# Shaping a minibinder for a cyanobacterial Tol protein

The surface covered by this binder consists mostly of loops, with a few strand residues alongside, and it mixes nonpolar side chains with charged and polar groups. It belongs to the periplasmic component of the Tol biopolymer transport system from Cyanobacteriota.

Target sequence, possibly one domain of the protein: MRYSYLGLAIALFFTPLINACNSVTVNRGPGLLNSRYNDHDPVLSGDGKLVAFVSNRDGKSRIYIYSLEQKTLINLPGLDSASAIAQNPSLSYTGRYIAYISSLSGRPDLILYDRATGRSEFLTRGYRSWLRNPHISPDGRYIVFETSRRGQWDLEVLDRGPFVELDFPDGVPIANP

Starting minibinder, 78 residues: DEGVEFFPFFSSDDVATVIIRLPNGYVAMLRIELGDGETIVNVLQPFVGVSEAEADRIIEEAIEVAREARAERRAAQQ

Co-folded model of the target and the binder:
Amino acid sequence: MRYSYLGLAIALFFTPLINACNSVTVNRGPGLLNSRYNDHDPVLSGDGKLVAFVSNRDGKSRIYIYSLEQKTLINLPGLDSASAIAQNPSLSYTGRYIAYISSLSGRPDLILYDRATGRSEFLTRGYRSWLRNPHISPDGRYIVFETSRRGQWDLEVLDRGPFVELDFPDGVPIANP
Amino acid sequence: DEGVEFFPFFSSDDVATVIIRLPNGYVAMLRIELGDGETIVNVLQPFVGVSEAEADRIIEEAIEVAREARAERRAAQQ
Repeated sequence: MRYSYLGLAIALFFTPLINACNSVTVNRGPGLLNSRYNDHDPVLSGDGKLVAFVSNRDGKSRIYIYSLEQKTLINLPGLDSASAIAQNPSLSYTGRYIAYISSLSGRPDLILYDRATGRSEFLTRGYRSWLRNPHISPDGRYIVFETSRRGQWDLEVLDRGPFVELDFPDGVPIANP
Repeated sequence: DEGVEFFPFFSSDDVATVIIRLPNGYVAMLRIELGDGETIVNVLQPFVGVSEAEADRIIEEAIEVAREARAERRAAQQ
């Protein structure tokens, strides 16, 4: 009975690939998520509905948000400076707050954009160290980031304070301090 | 399930982060390096609520999605 073992070997050689036409949705929404452009640093909102990323599709690195449910880019009025290069976005739970690094003339600043107001805030104005890789808390109050000290990268936590409007599903407005 | 959705984000011509939305509402994330003969997959955010066999099938499909999207990128850059 020499031939029984050959059947087993042939069966193990065949590895079928899943066909996309029956069980897969390939999202090809506006811009096809940048078929022609490089998109960097994709991050999810805590609720899994939004993707923030960096793209040079407008001639320089800018922050974009893509809605996974709507399959389209979200308008972000007031987020950008024409001269700044953006990187390292981070989203609060619903994506109300976007923390990112903005480099104007090679100097990085930690920026917070509030989608509810359409306004940006420089959180590290006057800061003397290099900084990168911000991570905002789900509620939007705390931001951890890496900061350079001569020859060393360390973590620092910025507390936006007790009067920050927390990122909740119902979108309570930011209270004035 | 037929509700699995793939969203590729290329950081270079050969490297993509693929975000995978499952019909159960959970999201997985893979980093896929498409080499000339070898594909490397790193799971950045794991699959939740699916069997190991289902996750493996979805990963194989994510690789094919990334290959198709890379081909479309290359054609658009011509």

All structures and binding changes described here were computed, not measured. Each variant was made from the best design so far, and its mutations were carried forward only where stated.

## The first two binder strands and the helix

The first variant combined F9L in the binder's first strand with E60Q in its helix. The starting design could not be placed reliably on the target, so the old residues had no assignable contacts. Predicted affinity increased, and both mutations were kept. Leu9 lay against target Leu33, Asp39, Pro42 and Phe53, while Gln60 made no lasting contact. A flexible aliphatic side chain may suit this largely nonpolar patch, although the two mutations were not tested separately.

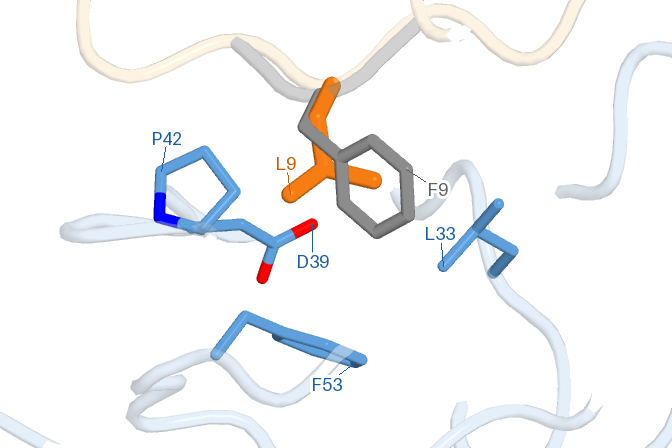
F9L beside target Leu33, Asp39, Pro42 and Phe53, with the old side chain overlaid in gray, the new one in orange and target residues in blue. Here and below, any dashes link polar atoms that lie close in one sampled model; the text follows the consensus of the predictions, so the two can differ.

Next, V4Q changed a binder loop residue that grazed target Ser23, and L9N replaced the leucine on the Leu33 and Pro42 patch. Computed binding went down sharply, and the binder lost its defined position. Asparagine is close to leucine in size but polar, and burying its amide was probably costly. Gln4 may also have contributed.

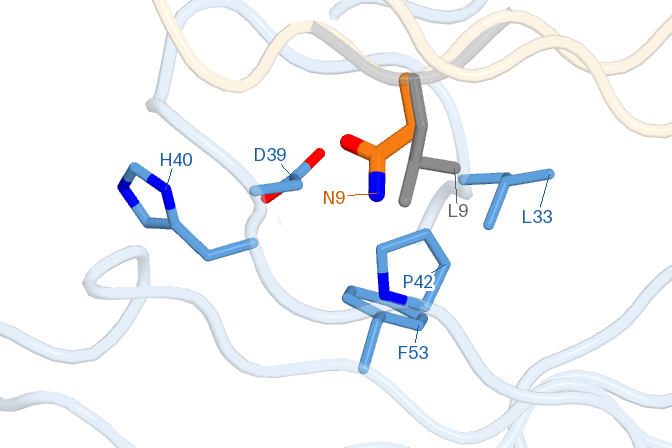
L9N with target Leu33, Asp39, His40, Pro42 and Phe53.

R21F came with A69L. In the binder's second strand, Arg21 had hydrogen-bonded to the backbone of target Leu68 and rested against Glu69, while helix residue Ala69 brushed target Val26 and Asn34. The pair was predicted to diminish binding greatly, leaving no dependable complex. A phenylalanine side chain cannot donate that hydrogen bond or complement a glutamate's charge, and the larger leucine might have crowded the target loop.

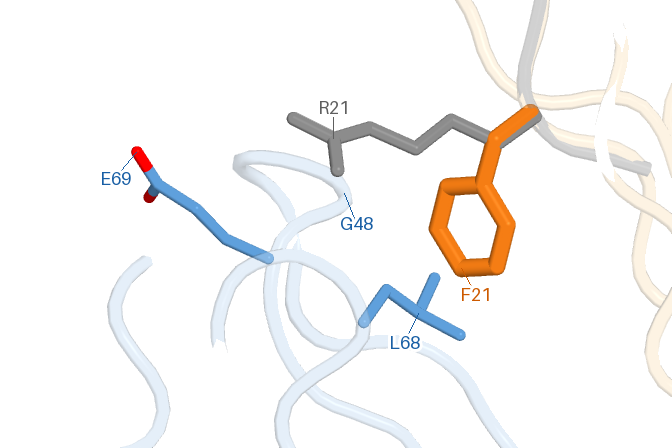
R21F near target Gly48, Leu68 and Glu69.

E5D shortened the binder glutamate that formed a salt bridge with target Lys71, and R67A removed a helix arginine with no steady partner on the target. Predicted affinity decreased steeply, and the binder's placement became uncertain. Aspartate keeps the charge but is one methylene shorter, so reach may have mattered. An effect of Ala67 on the binder's own fold could not be excluded.

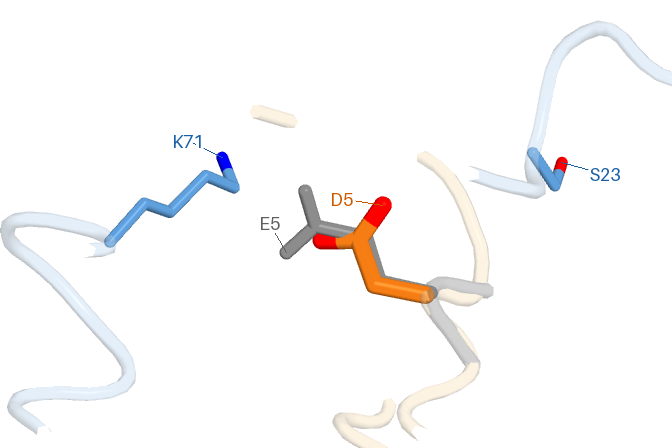
E5D with target Ser23 and Lys71.

F7V and F10T removed two aromatic rings from the binder's first strand. Phe7 had nestled among target Leu33, Tyr66, Leu68 and Lys71, and Phe10 had shared a backbone hydrogen bond with target Asp39. Computed binding fell a long way, with no reliable arrangement of the chains. Valine was probably too small to fill the ring's place. Threonine can still make a backbone bond, so any harm at position 10 was presumably less direct.

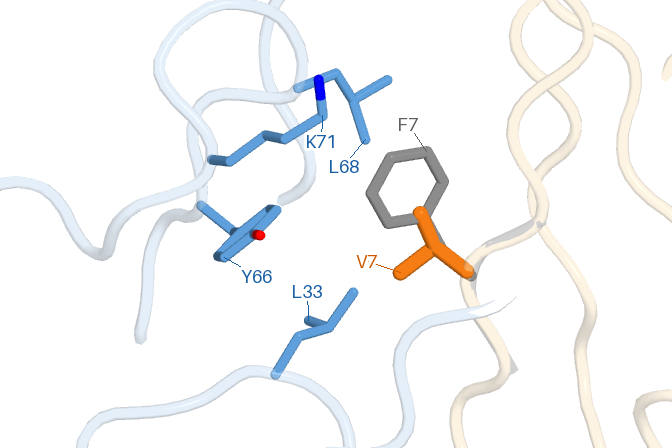
F7V among target Leu33, Tyr66, Leu68 and Lys71.

## The binder loop facing target Leu44

The single mutation V27P altered a binder loop residue that touched target Leu44, Gly48 and Leu68. It was predicted to boost binding greatly and was carried forward. Pro27 kept only the Leu44 and Gly48 contacts, but the binder shifted. Its Ala69 backbone gained a hydrogen bond to target Asn34 and its Gln77 met target Arg36, while its Met29 left Leu44. Proline restricts the backbone and may have held the loop in a shape that seated the whole binder better.

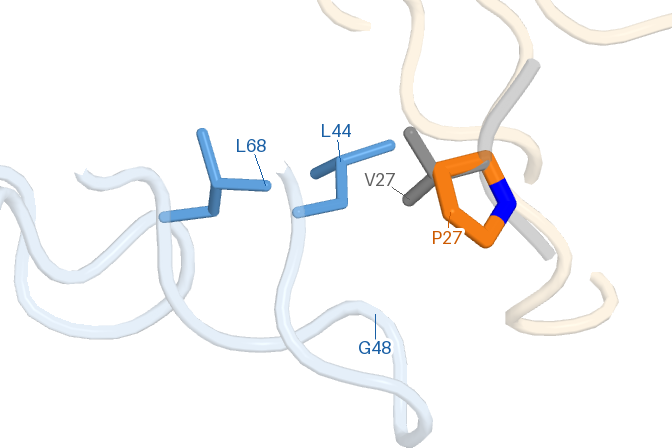
V27P with target Leu44, Gly48 and Leu68.

## Polar contacts along the first strand and helix

E5Y put an aromatic residue in place of the binder glutamate paired with target Lys71. Predicted affinity decreased drastically, and no trustworthy complex emerged. Together with the aspartate variant, this suggested that position 5 needed both a negative charge and enough length to deliver it.

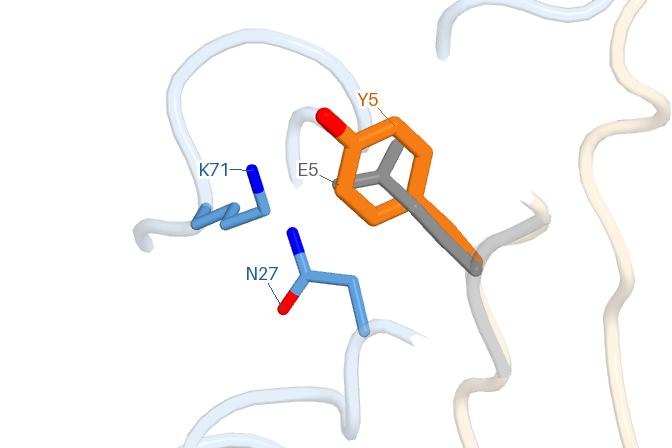
E5Y near target Asn27 and Lys71.

In the binder helix, E64D accompanied Q77G. Glu64 had no persistent target contact, whereas Gln77 leaned on target Arg36 and hydrogen-bonded to its backbone. Computed binding went down. The binder moved, and neither new residue engaged the target. The lost Arg36 contacts were one plausible cause; another was that glycine and aspartate both favor helices less than the residues they replaced.

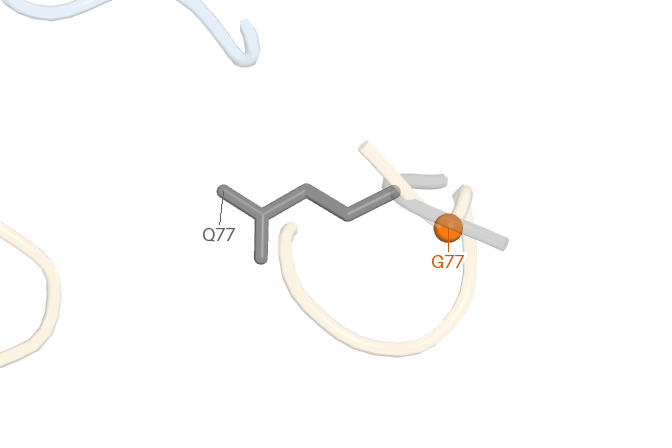
Q77G, with no target residue close enough to be drawn.

P8V replaced a first-strand proline that lightly touched target Leu33 and Asn34, and N42D changed a fourth-strand residue without a stable target contact. Predicted affinity increased, so both were retained. Val8 formed a backbone hydrogen bond with target Asn34, while binder Asp42 stayed unengaged. As the binder resettled, its Met29 regained target Leu44, although three binder-to-target links were lost: Phe6 to Asn27, Arg21's salt bridge to Glu69, and Ala69 to Asn34. Valine favors strands and has the backbone NH that proline lacks, which may explain the net gain.

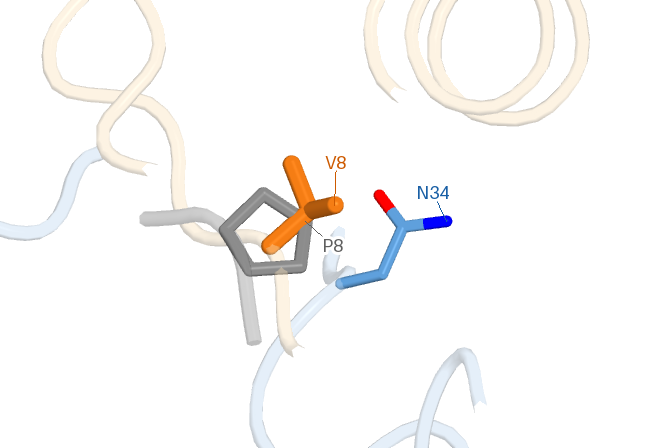
P8V beside target Asn34.

## Around the target segment from Pro42 to Gly48

V41P in a binder loop and E54R in the helix both changed residues with no steady hold on the target. Computed binding went up, and this became the best design so far. Neither new residue made a lasting contact, but the binder shifted: its Tyr26 met target Leu44 and Gly46 and hydrogen-bonded to the Ser45 backbone, while its Met29 again left Leu44. The benefit seemed indirect, and the contacts did not reveal which mutation produced it.

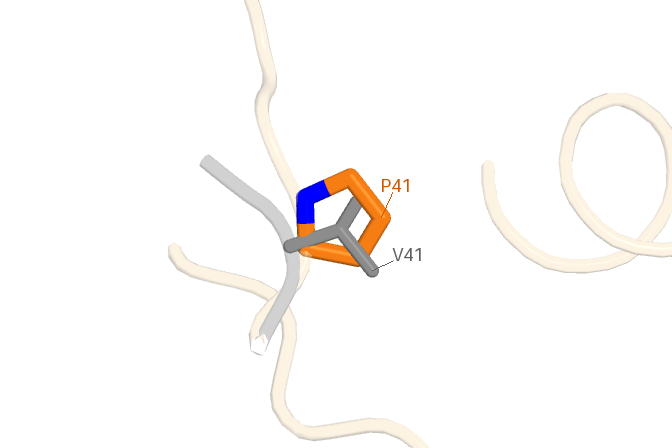
V41P, with no target residue near enough to show.

M29F enlarged a third-strand binder residue resting on target Pro42, alongside D56Q at a helix position lacking regular target contact. The result was a large decrease in predicted affinity. Phe29 reached target Pro42, Val43 and Leu44, and binder Tyr26 gained a bond to the target Gly46 backbone. However, the repositioned binder lost the hold of its Arg73 on target Ser35 and Arg36. Extra local packing apparently came at the expense of more valuable contacts elsewhere.

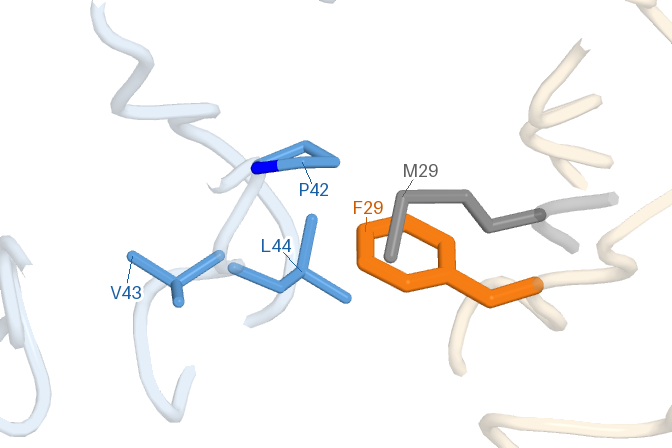
M29F against target Pro42, Val43 and Leu44.

## Across the sheet, loop and helix

R21K and R73F exchanged two binder arginines. Arg21 had contacted target Leu68 and Glu69. Arg73 had lain along target Arg36 and hydrogen-bonded to Asn38 and the backbones of Ser35, Arg36 and Tyr37. Computed binding dropped sharply. Lys21 only skimmed its partners, Phe73 held none, and the displaced binder also lost contacts through Val8 and Tyr26. Arginine's broad guanidinium group can donate several hydrogen bonds at once, a geometry that neither replacement was likely to reproduce.

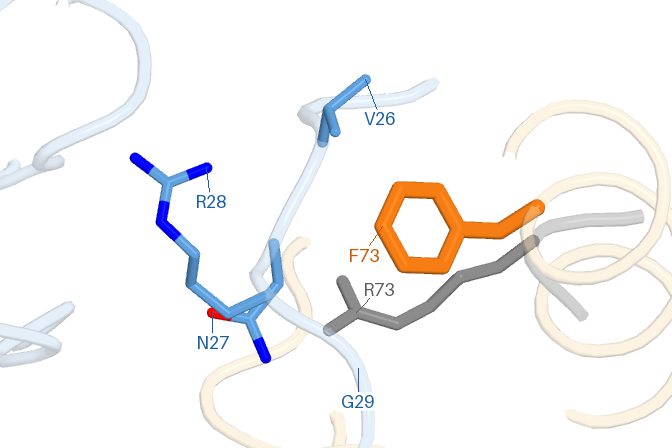
R73F with target Val26, Asn27, Arg28 and Gly29.

A16I changed a second-strand binder residue with no consistent target contact, while Y26R replaced the tyrosine that covered target Leu44, Gly46, Asp47 and Gly48 and bonded to the Ser45 backbone. This variant was predicted to diminish binding severely and could not be positioned with confidence. Despite the nearby aspartate, a flat ring probably suited this glycine-containing loop better than a flexible cation. Ile16 might also have disturbed the binder's own packing.

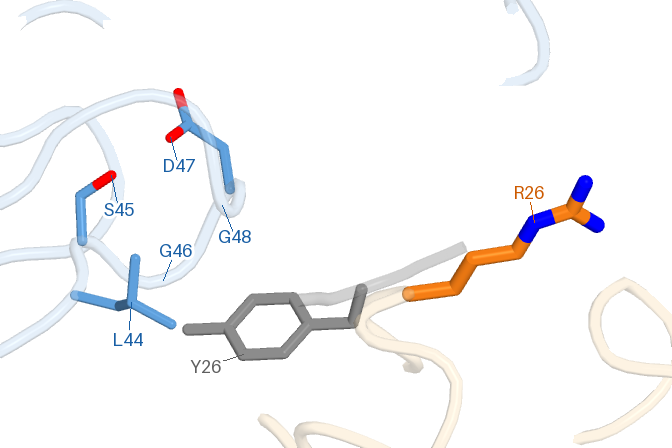
Y26R along target Leu44, Ser45, Gly46, Asp47 and Gly48.

L9F and P27V restored two of the binder's starting residues. Leu9 had been touching target Leu33, Asp39 and Pro42, and Pro27 target Leu44 and Gly48. Predicted affinity decreased greatly. Val27 kept the same partners, but Phe9 lay against target Gly29, Pro30 and Phe53. The shifted binder made some new contacts but lost those from its Phe7, Val8 and Ser11 to target Leu33, Asn34 and His40, respectively. The ring may have pushed the strand out of place, compounding the loss of the proline.

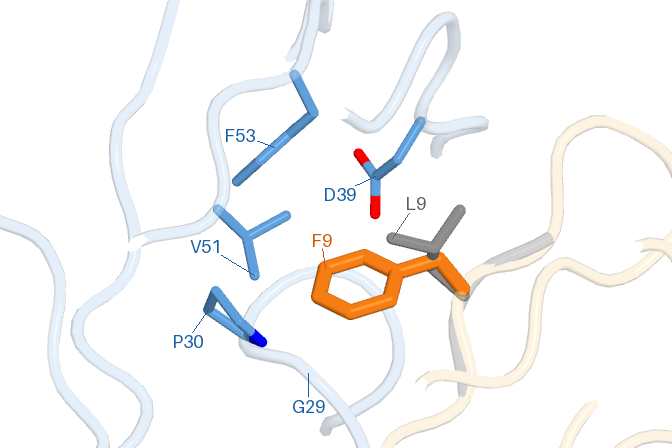
L9F with target Gly29, Pro30, Asp39, Val51 and Phe53.

E72S and R73Q altered neighbors in the binder helix. Glu72 had formed a salt bridge with target Arg28, and Arg73 had bonded to the target loop from Ser35 to Asn38. Computed binding went down. With the binder shifted, Ser72 scarcely reached Arg28 and Gln73 only brushed Ser35. These shorter, neutral side chains probably lacked the reach and charge to sustain those interactions.

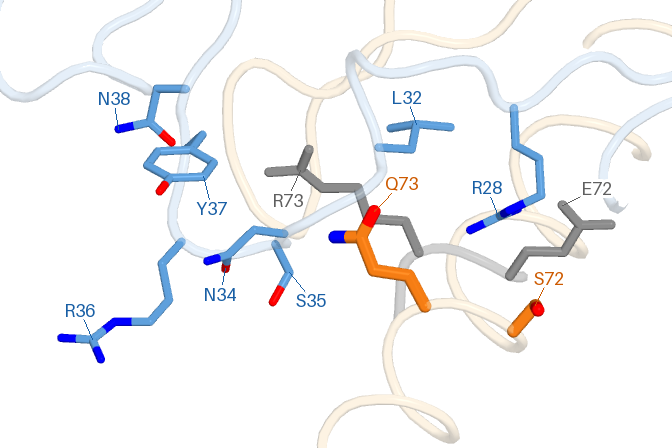
R73Q and E72S near target Arg28, Ser35, Arg36, Tyr37 and Asn38.

## The whole interface

The best design overall was the variant that added V41P and E54R to F9L, E60Q, V27P, P8V and N42D. Its predicted affinity was far above that of the start, and its interface was modelled with confidence.

Final sequence: DEGVEFFVLFSSDDVATVIIRLPNGYPAMLRIELGDGETIPDVLQPFVGVSEARADRIIQEAIEVAREARAERRAAQQ

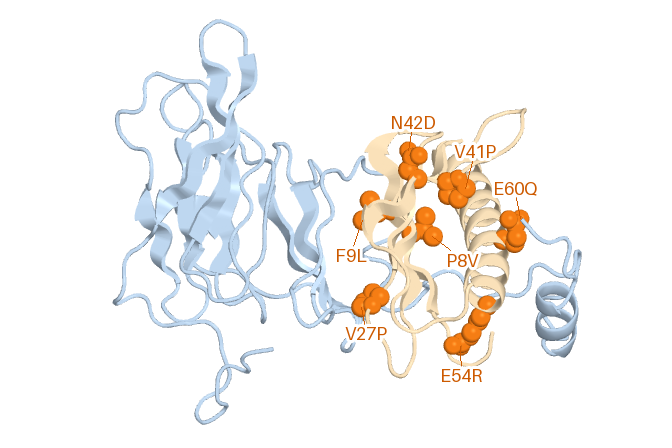
The final complex, with the target in pale blue, the binder in pale orange and side chains that differ from the start as orange spheres.

The predictions favored a first binder strand that offered backbone hydrogen bonds, from Phe6, Val8 and Phe10 to target Asn27, Asn34 and Asp39. Along that strand they favored glutamate at position 5 for target Lys71, an aromatic ring at 7 for the Leu33, Tyr66 and Leu68 patch, and leucine at 9. In the binder loop, tyrosine at 26 and proline at 27 suited the target surface around Leu44 and Gly48, with methionine at 29 resting on Pro42. Binder arginines at 21 and 73 engaged target backbone groups, and glutamate at 72 paired with target Arg28.

The predictions went against variants that shortened or neutralized these charged side chains, removed the rings at 7 or 26, put a polar residue at 9, added a ring at 9 or 29, or placed glycine at 77 in the helix. Only V27P and E5Y were tested alone, so the preferences for proline at 27 and glutamate at 5 had the most direct support.